The target is the glycerol uptake operon antiterminator regulatory protein from Ureibacillus, or possibly one domain of it.

Target sequence: MKEKILRTLSECCIVKSIRDLDDLPLALNTSNEFIFLQTGSLSTVVEVTNAAKKHGKYVILHFDLIDGISKDVHGLQWLVENAKMDAISTTRTSLIRNIKSYGILAAQQMFLLDNHSITTGLNLVEKCKPDFMVVMPGLMPTVIEKITSSLKCPLIVGGLINEYSQAISALDAGATAVATSEKKLWEYDFKQQYAY

The site combines the target's first helix with nearby loops and the end of its chain. An 87-residue minibinder lays its own first helix across this surface.

Starting binder: SDDDLTPEEKSMRRFAAWFLALRAGRKVKRLLRDGVVVSEEQKEEFRKILKELKKEVKRAEKDKPGDKSPEKILKATKKVLKKLFKN

Predicted complex (target, then binder):
Amino acid sequence: MKEKILRTLSECCIVKSIRDLDDLPLALNTSNEFIFLQTGSLSTVVEVTNAAKKHGKYVILHFDLIDGISKDVHGLQWLVENAKMDAISTTRTSLIRNIKSYGILAAQQMFLLDNHSITTGLNLVEKCKPDFMVVMPGLMPTVIEKITSSLKCPLIVGGLINEYSQAISALDAGATAVATSEKKLWEYDFKQQYAY
Amino acid sequence: SDDDLTPEEKSMRRFAAWFLALRAGRKVKRLLRDGVVVSEEQKEEFRKILKELKKEVKRAEKDKPGDKSPEKILKATKKVLKKLFKN
């Protein structure tokens, strides 16, 4: 159910980003509920998503980085029919409505390059109405504060967050959760500090 | 009215109210943690409002869809937000 998944995402504080599949066994054996798959191919994605679901994890799959499938509605349809995921993230705004039509949570991802990128991102939310947003990089607390002041859905921030203080600064600025591939951050219990 | 909403629409309405409460609660917790610009009287006021918000959120987790829990959560959240802006 979408409500339960979104509540868990909003409380988890840390989302485990997987950029190298060799890290998946560790990610599956830590307690944080979410895995953000930012790698894969036609040949691996079905097995990887099946394994994550069997270990009781929620899976966010980043569509843009799956090698061997077309980056359009046809590749999306194949992915939905063959792999298991709770959410799909993409920078391709035109696909957000398609993802939602499958009953899958849709995340709009964007890269923050300048003040125009922030304005563009808020306009995208108004137009495509994603279930949550992913923004990168996550190292600018004042930018995070500006975005969250106008945003009504969860905001996941990631990119270059490698230290406890960086994760804390992002969460304090209003990020809903931090996506990181840094294993030491997977083992730290942020939930007690941010539980309410 | 709540009777005109699909089960999914009711569920997402509950999430929206809950999410705003979570964000407000985290802001209060950060303010209390950092000790910035609050007297002990103000800290106690924030603790009481936060406790009320937690009770409404916990009640909503037990309630069935279609009750007034989203409205109660939003009302408690509004009290928290008013206090934050005055501070």

Every structure and binding effect described here comes from computation rather than measurement. Each design is made from, and compared with, the best one so far, called the reference. Mutations are always in the binder.

What does Leu50Val do in the binder's second helix? The design is predicted to bind better and becomes the reference. Neither leucine nor the smaller valine keeps steady contact with the target, so the interface does not explain the gain.

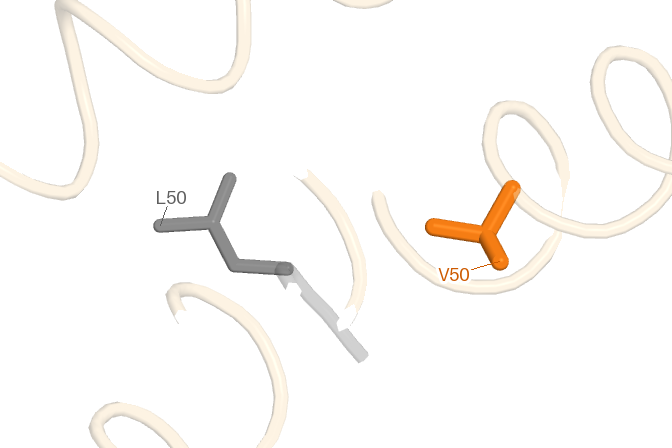
Leu50Val, with the old binder laid onto the new pose and no target residue near enough to draw; close-ups show old side chains in gray, new ones in orange and target residues in blue. These views use one predicted model apiece and draw its polar contacts as dashes; the text goes by what most predictions agree on, which may be fewer bonds.

How do Phe19His and Arg30Met fare together in the first helix? They come out about level in the prediction, so the reference stays. Phe19 rests against target Ser10, Lys152, Cys153, Pro154 and Thr176. The more polar histidine gives up Lys152 but hydrogen-bonds to Ser10. Met30 still touches target Asp172, without arginine's hydrogen bond to its backbone, and binder Lys27 gains a salt bridge to target Glu145. Gains and losses may cancel.

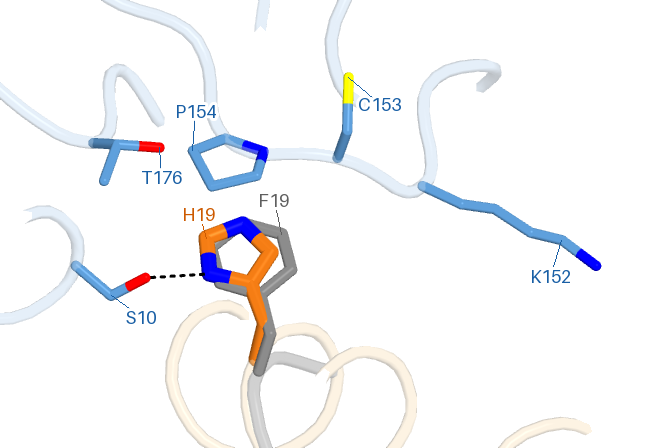
Phe19His beside target Ser10, Lys152, Cys153, Pro154 and Thr176.

What about Arg14Lys with Arg23Leu? This design underperforms badly in silico, and no reliable bound structure emerges. In the reference, Arg14 forms a salt bridge with target Glu3, while Arg23 hydrogen-bonds to the backbone of target Thr148 and Leu151. Lysine keeps the positive charge, but leucine's side chain cannot donate hydrogen bonds. That makes position 23 the likelier cause, though the pair cannot be separated.

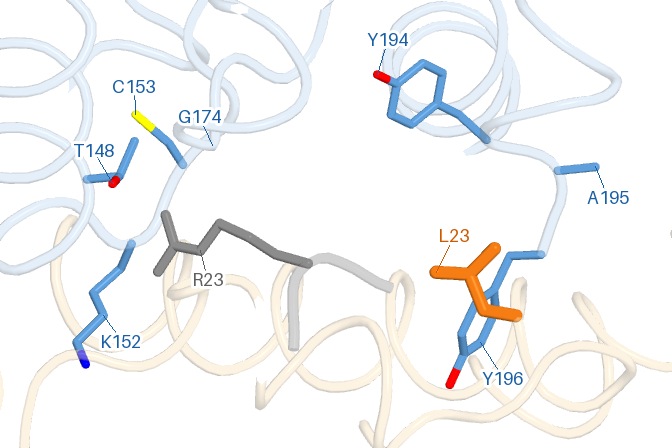
Arg23Leu laid onto the earlier design's pose, near target Thr148, Lys152, Cys153, Gly174 and Tyr194 to Tyr196.

What happens with Phe15Tyr and Arg30Trp? The pair is far inferior by the score. Phe15 lies against target Leu6, Arg7 and Pro154. Tyrosine adds a hydrogen bond to target Ser10 and touches Glu3, but leaves Pro154, while binder Phe19 loses target Thr176. Trp30 meets target Asp172 without the backbone hydrogen bond. The added hydroxyl may pull the ring from its nonpolar seat, although the bulky tryptophan could also be responsible.

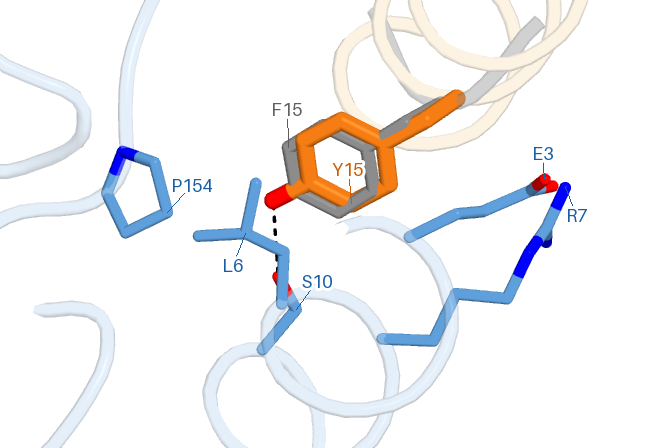
Phe15Tyr among target Glu3, Leu6, Arg7, Ser10 and Pro154.

And Met12Phe on its own? It is predicted to bind worse. Met12 leans on target Leu6, whereas phenylalanine finds no lasting partner. Binder Phe19 also loses target Thr176, despite a new salt bridge from binder Asp67 to target Arg7. A flexible methionine seems to fit here more easily than a rigid ring.

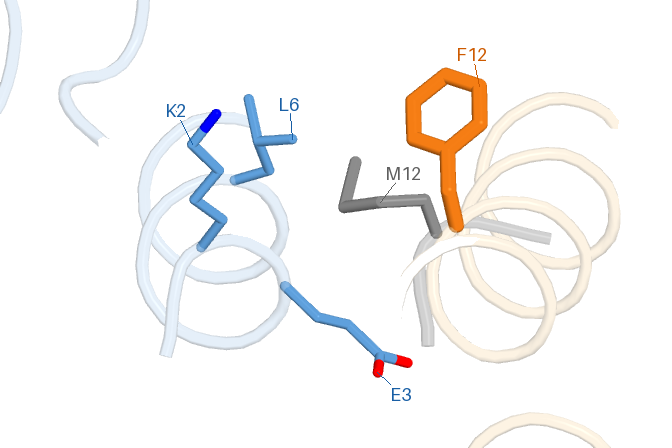
Met12Phe near target Lys2, Glu3 and Leu6.

What comes of Val38Leu in a loop, plus Ile49Thr and Lys54Glu in the second helix? The design comes out ahead in the prediction, and all three mutations pass into the reference. None of these positions holds the target before or after. Elsewhere, binder Lys29 settles against target Tyr196 and the backbone of binder Thr77 hydrogen-bonds to it, while binder Arg26 loses its bond to the backbone of target Thr176. A closer fit around Tyr196 may help, but no single mutation can be credited.

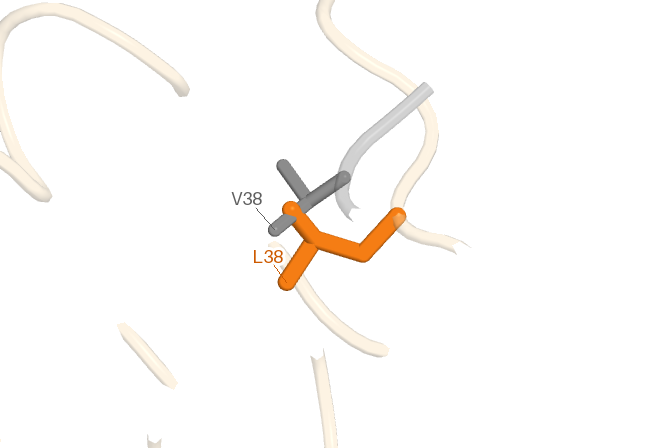
Val38Leu, with the old binder laid onto the new pose and no target residue within drawing distance.

How does the binder respond to Phe15Leu, Phe19Val and Arg33Ala? It underperforms in silico. Leu15 keeps target Leu6 and Pro154 but loses Arg7, and Val19 reaches only target Cys153 and Pro154. Ala33 cannot replace arginine's salt bridge to target Asp172. The binder also shifts, pulling its Glu8, Ser11 and Met12 from their partners on the target's first helix. These smaller side chains probably leave too little to hold it in position.

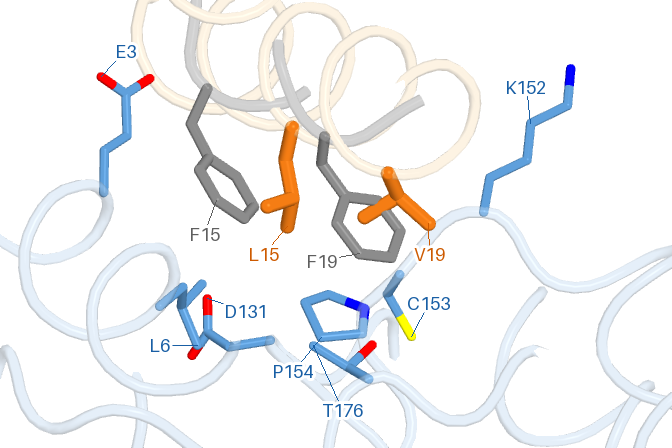
Phe19Val and Phe15Leu with target Glu3, Leu6, Asp131, Lys152, Cys153, Pro154 and Thr176.

What is the effect of Lys79Glu in the third helix? The prediction is essentially unchanged, and the mutation is not kept. Neither side chain engages the target, which probably explains why reversing the charge matters so little.

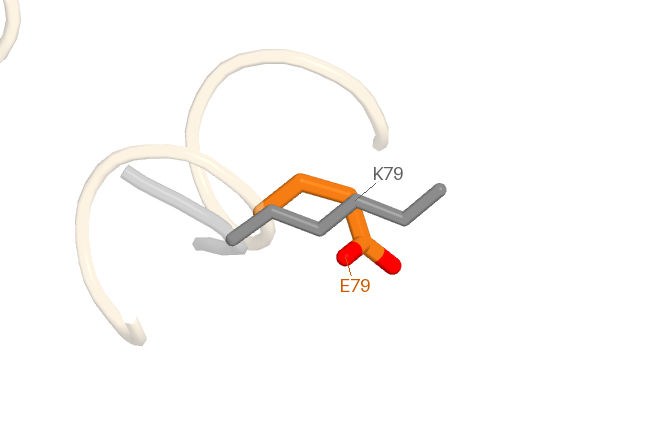
Lys79Glu, with no target residue close enough to show.

Where do Ala16Leu and Lys29Ile leave the design? It ties with the reference by the score and is set aside. Leu16 reaches target Lys152, which alanine did not, but binder Phe19 loses that contact. Ile29 gives up lysine's hydrogen bond to the backbone of target Ala195 and lies against Tyr194 and Tyr196. The added nonpolar contact appears to be an even trade.

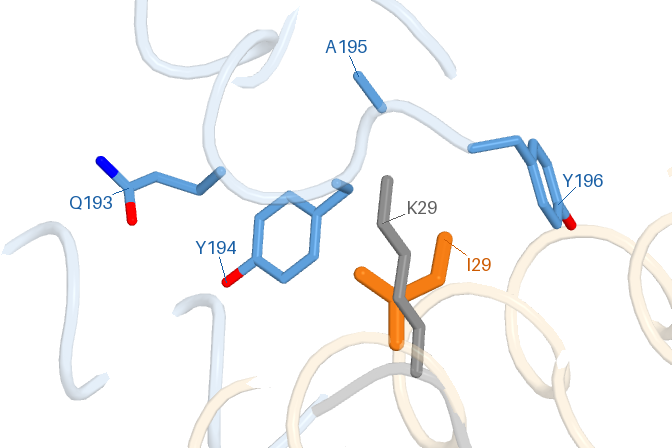
Lys29Ile beside target Gln193, Tyr194, Ala195 and Tyr196.

What about Phe15Met, Leu20Phe and Val80Lys together? Predicted binding is about the same, so none is carried forward. Met15 keeps target Leu6 and adds Glu3, but leaves Arg7 and Pro154. Phe20 loses leucine's contact with target Lys152, and Lys80 loses valine's faint touch on target Tyr196. New contacts may compensate, including binder Phe19 on target Leu6 and a salt bridge from binder Glu8 to target Lys100.

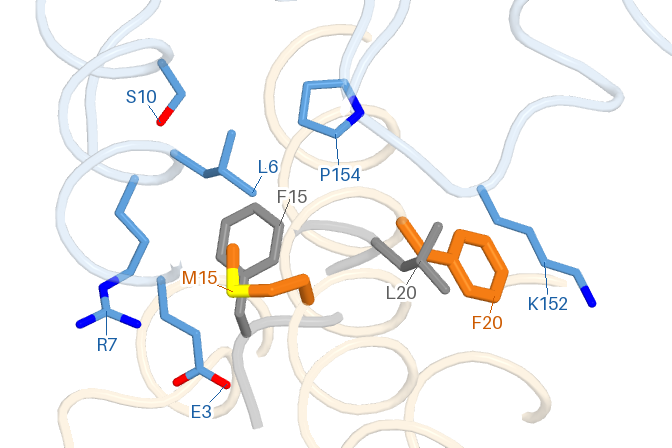
Phe15Met and Leu20Phe with target Glu3, Leu6, Arg7, Ser10, Lys152 and Pro154.

How do Val28Ala and Arg30Met perform in the first helix? The design is superior by the score, and both mutations join the reference. Val28 only grazes target Tyr196. With the smaller alanine that contact goes, and binder Val80 rests on the tyrosine. Met30 stays against target Asp172 without the backbone hydrogen bond, so that bond looks dispensable. Alanine may make room around Tyr196, but neither mutation is tested alone.

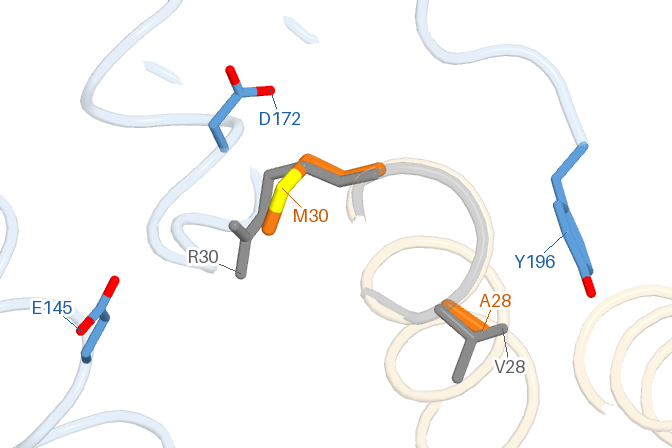
Arg30Met and Val28Ala with target Glu145, Asp172 and Tyr196.

What does Ser11Lys do? It comes out behind in the prediction. Ser11 hydrogen-bonds to target Glu3. Lysine might seem a natural partner for that acid, yet it merely lies against it, and binder Arg14 loses its own salt bridge to Glu3 while sitting near the like-charged target Arg7. The longer side chain may crowd a polar arrangement that serine suits.

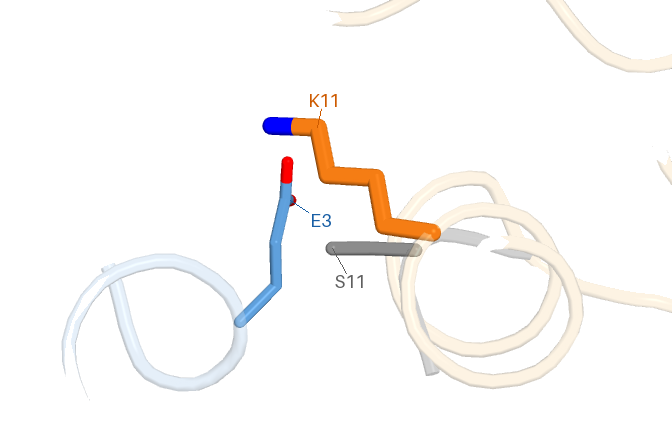
Ser11Lys next to target Glu3.

What if Phe19His is paired with Lys29Ile? The design is predicted to bind much worse. His19 keeps target Pro154 and Thr176 but loses Lys152 and Cys153. Ile29 again touches target Tyr194 and Tyr196 without bonding to Ala195. The backbones of binder Ala76 and Thr77 also lose their hydrogen bonds to target Tyr196. Each mutation appeared earlier in a neutral design, so the effect seems to depend on the surrounding sequence.

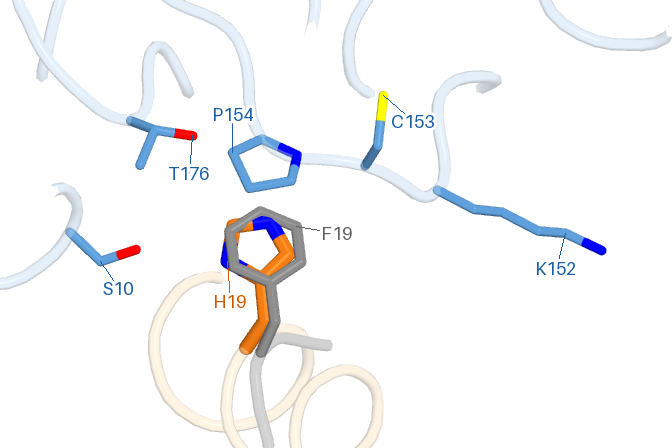
Phe19His, in the design with Lys29Ile, near target Ser10, Lys152, Cys153, Pro154 and Thr176.

And Phe19His alone? It is inferior by the score. Histidine hydrogen-bonds to target Ser10 but again loses Lys152 and Cys153, and binder Ala76, Thr77 and Val80 lose contacts with target Tyr196. In this reference, a polar bond apparently cannot replace phenylalanine's broader packing. The drop is smaller than with Lys29Ile included, suggesting that Lys29 helps in this setting.

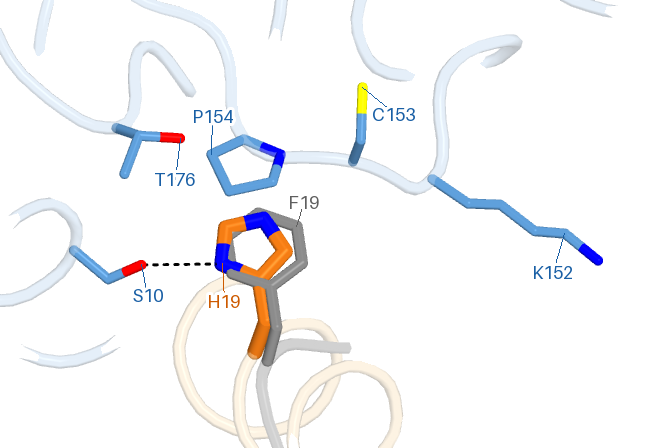
Phe19His alone, with target Ser10, Lys152, Cys153, Pro154 and Thr176.

How does Phe19His fare alongside Arg23Gln? This design underperforms in silico. His19 bonds to target Ser10 and keeps Cys153, Pro154 and Thr176, but not Lys152. The shorter, neutral Gln23 hydrogen-bonds to the backbone of target Gly174 instead of Thr148 and Leu151, and binder Ala76 and Thr77 again lose their bonds to target Tyr196. Since histidine alone also falls behind, glutamine's share is unclear.

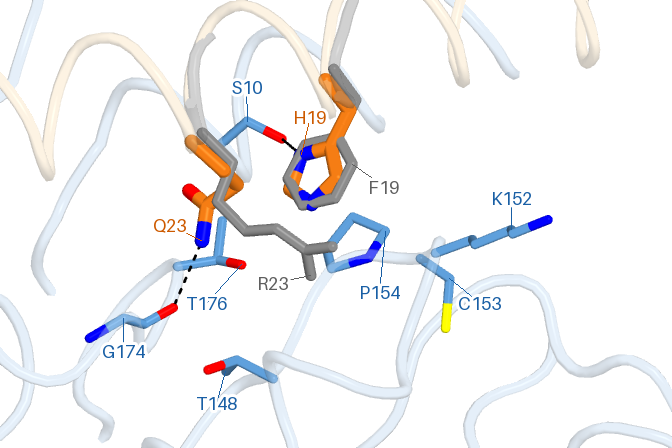
Phe19His and Arg23Gln with target Ser10, Thr148, Lys152, Cys153, Pro154, Gly174 and Thr176.

The best design overall carries Val28Ala, Arg30Met, Val38Leu, Ile49Thr, Leu50Val and Lys54Glu. It comes out far ahead of the start in the prediction, with a confidently modelled interface.

Final binder: SDDDLTPEEKSMRRFAAWFLALRAGRKAKMLLRDGVVLSEEQKEEFRKTVKELEKEVKRAEKDKPGDKSPEKILKATKKVLKKLFKN

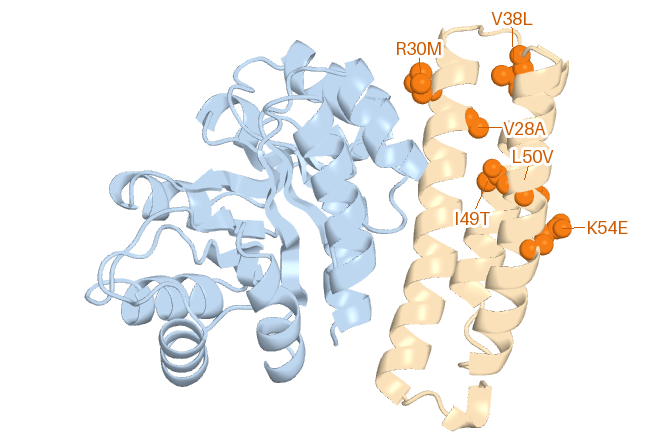
The final complex, with the target in pale blue, the binder in pale orange and side chains that differ from the start as orange spheres.

For this target, the predictions favor a helix with a nonpolar center. Binder Met12 covers target Leu6, Phe15 spans Leu6, Arg7 and Pro154, and Trp18 lies along Arg7, Ser10 and Glu11. Binder Phe19 covers target Lys152 to Pro154 and Thr176, with Leu20 and Leu22 packing nearby.

Around that center, the favored designs keep polar partners. Binder Glu8 pairs with target Lys2, a small Ser11 and a positive Arg14 with Glu3, and Arg33 with Asp172. The long side chains of binder Arg23, Arg26 and Lys29 donate hydrogen bonds to the target's backbone, while methionine suffices at position 30. Ile73, Ala76, Thr77 and Val80 in the binder's third helix gather around target Tyr196.

The predictions argue against phenylalanine at binder position 12, lysine at 11 and, in the final sequence, histidine at 19. Evidence against leucine at 23, tyrosine at 15, tryptophan at 30 and shrinking the central rings comes only from combined mutations. Positions with little or no target contact deserve attention too, since every predicted improvement changes at least one.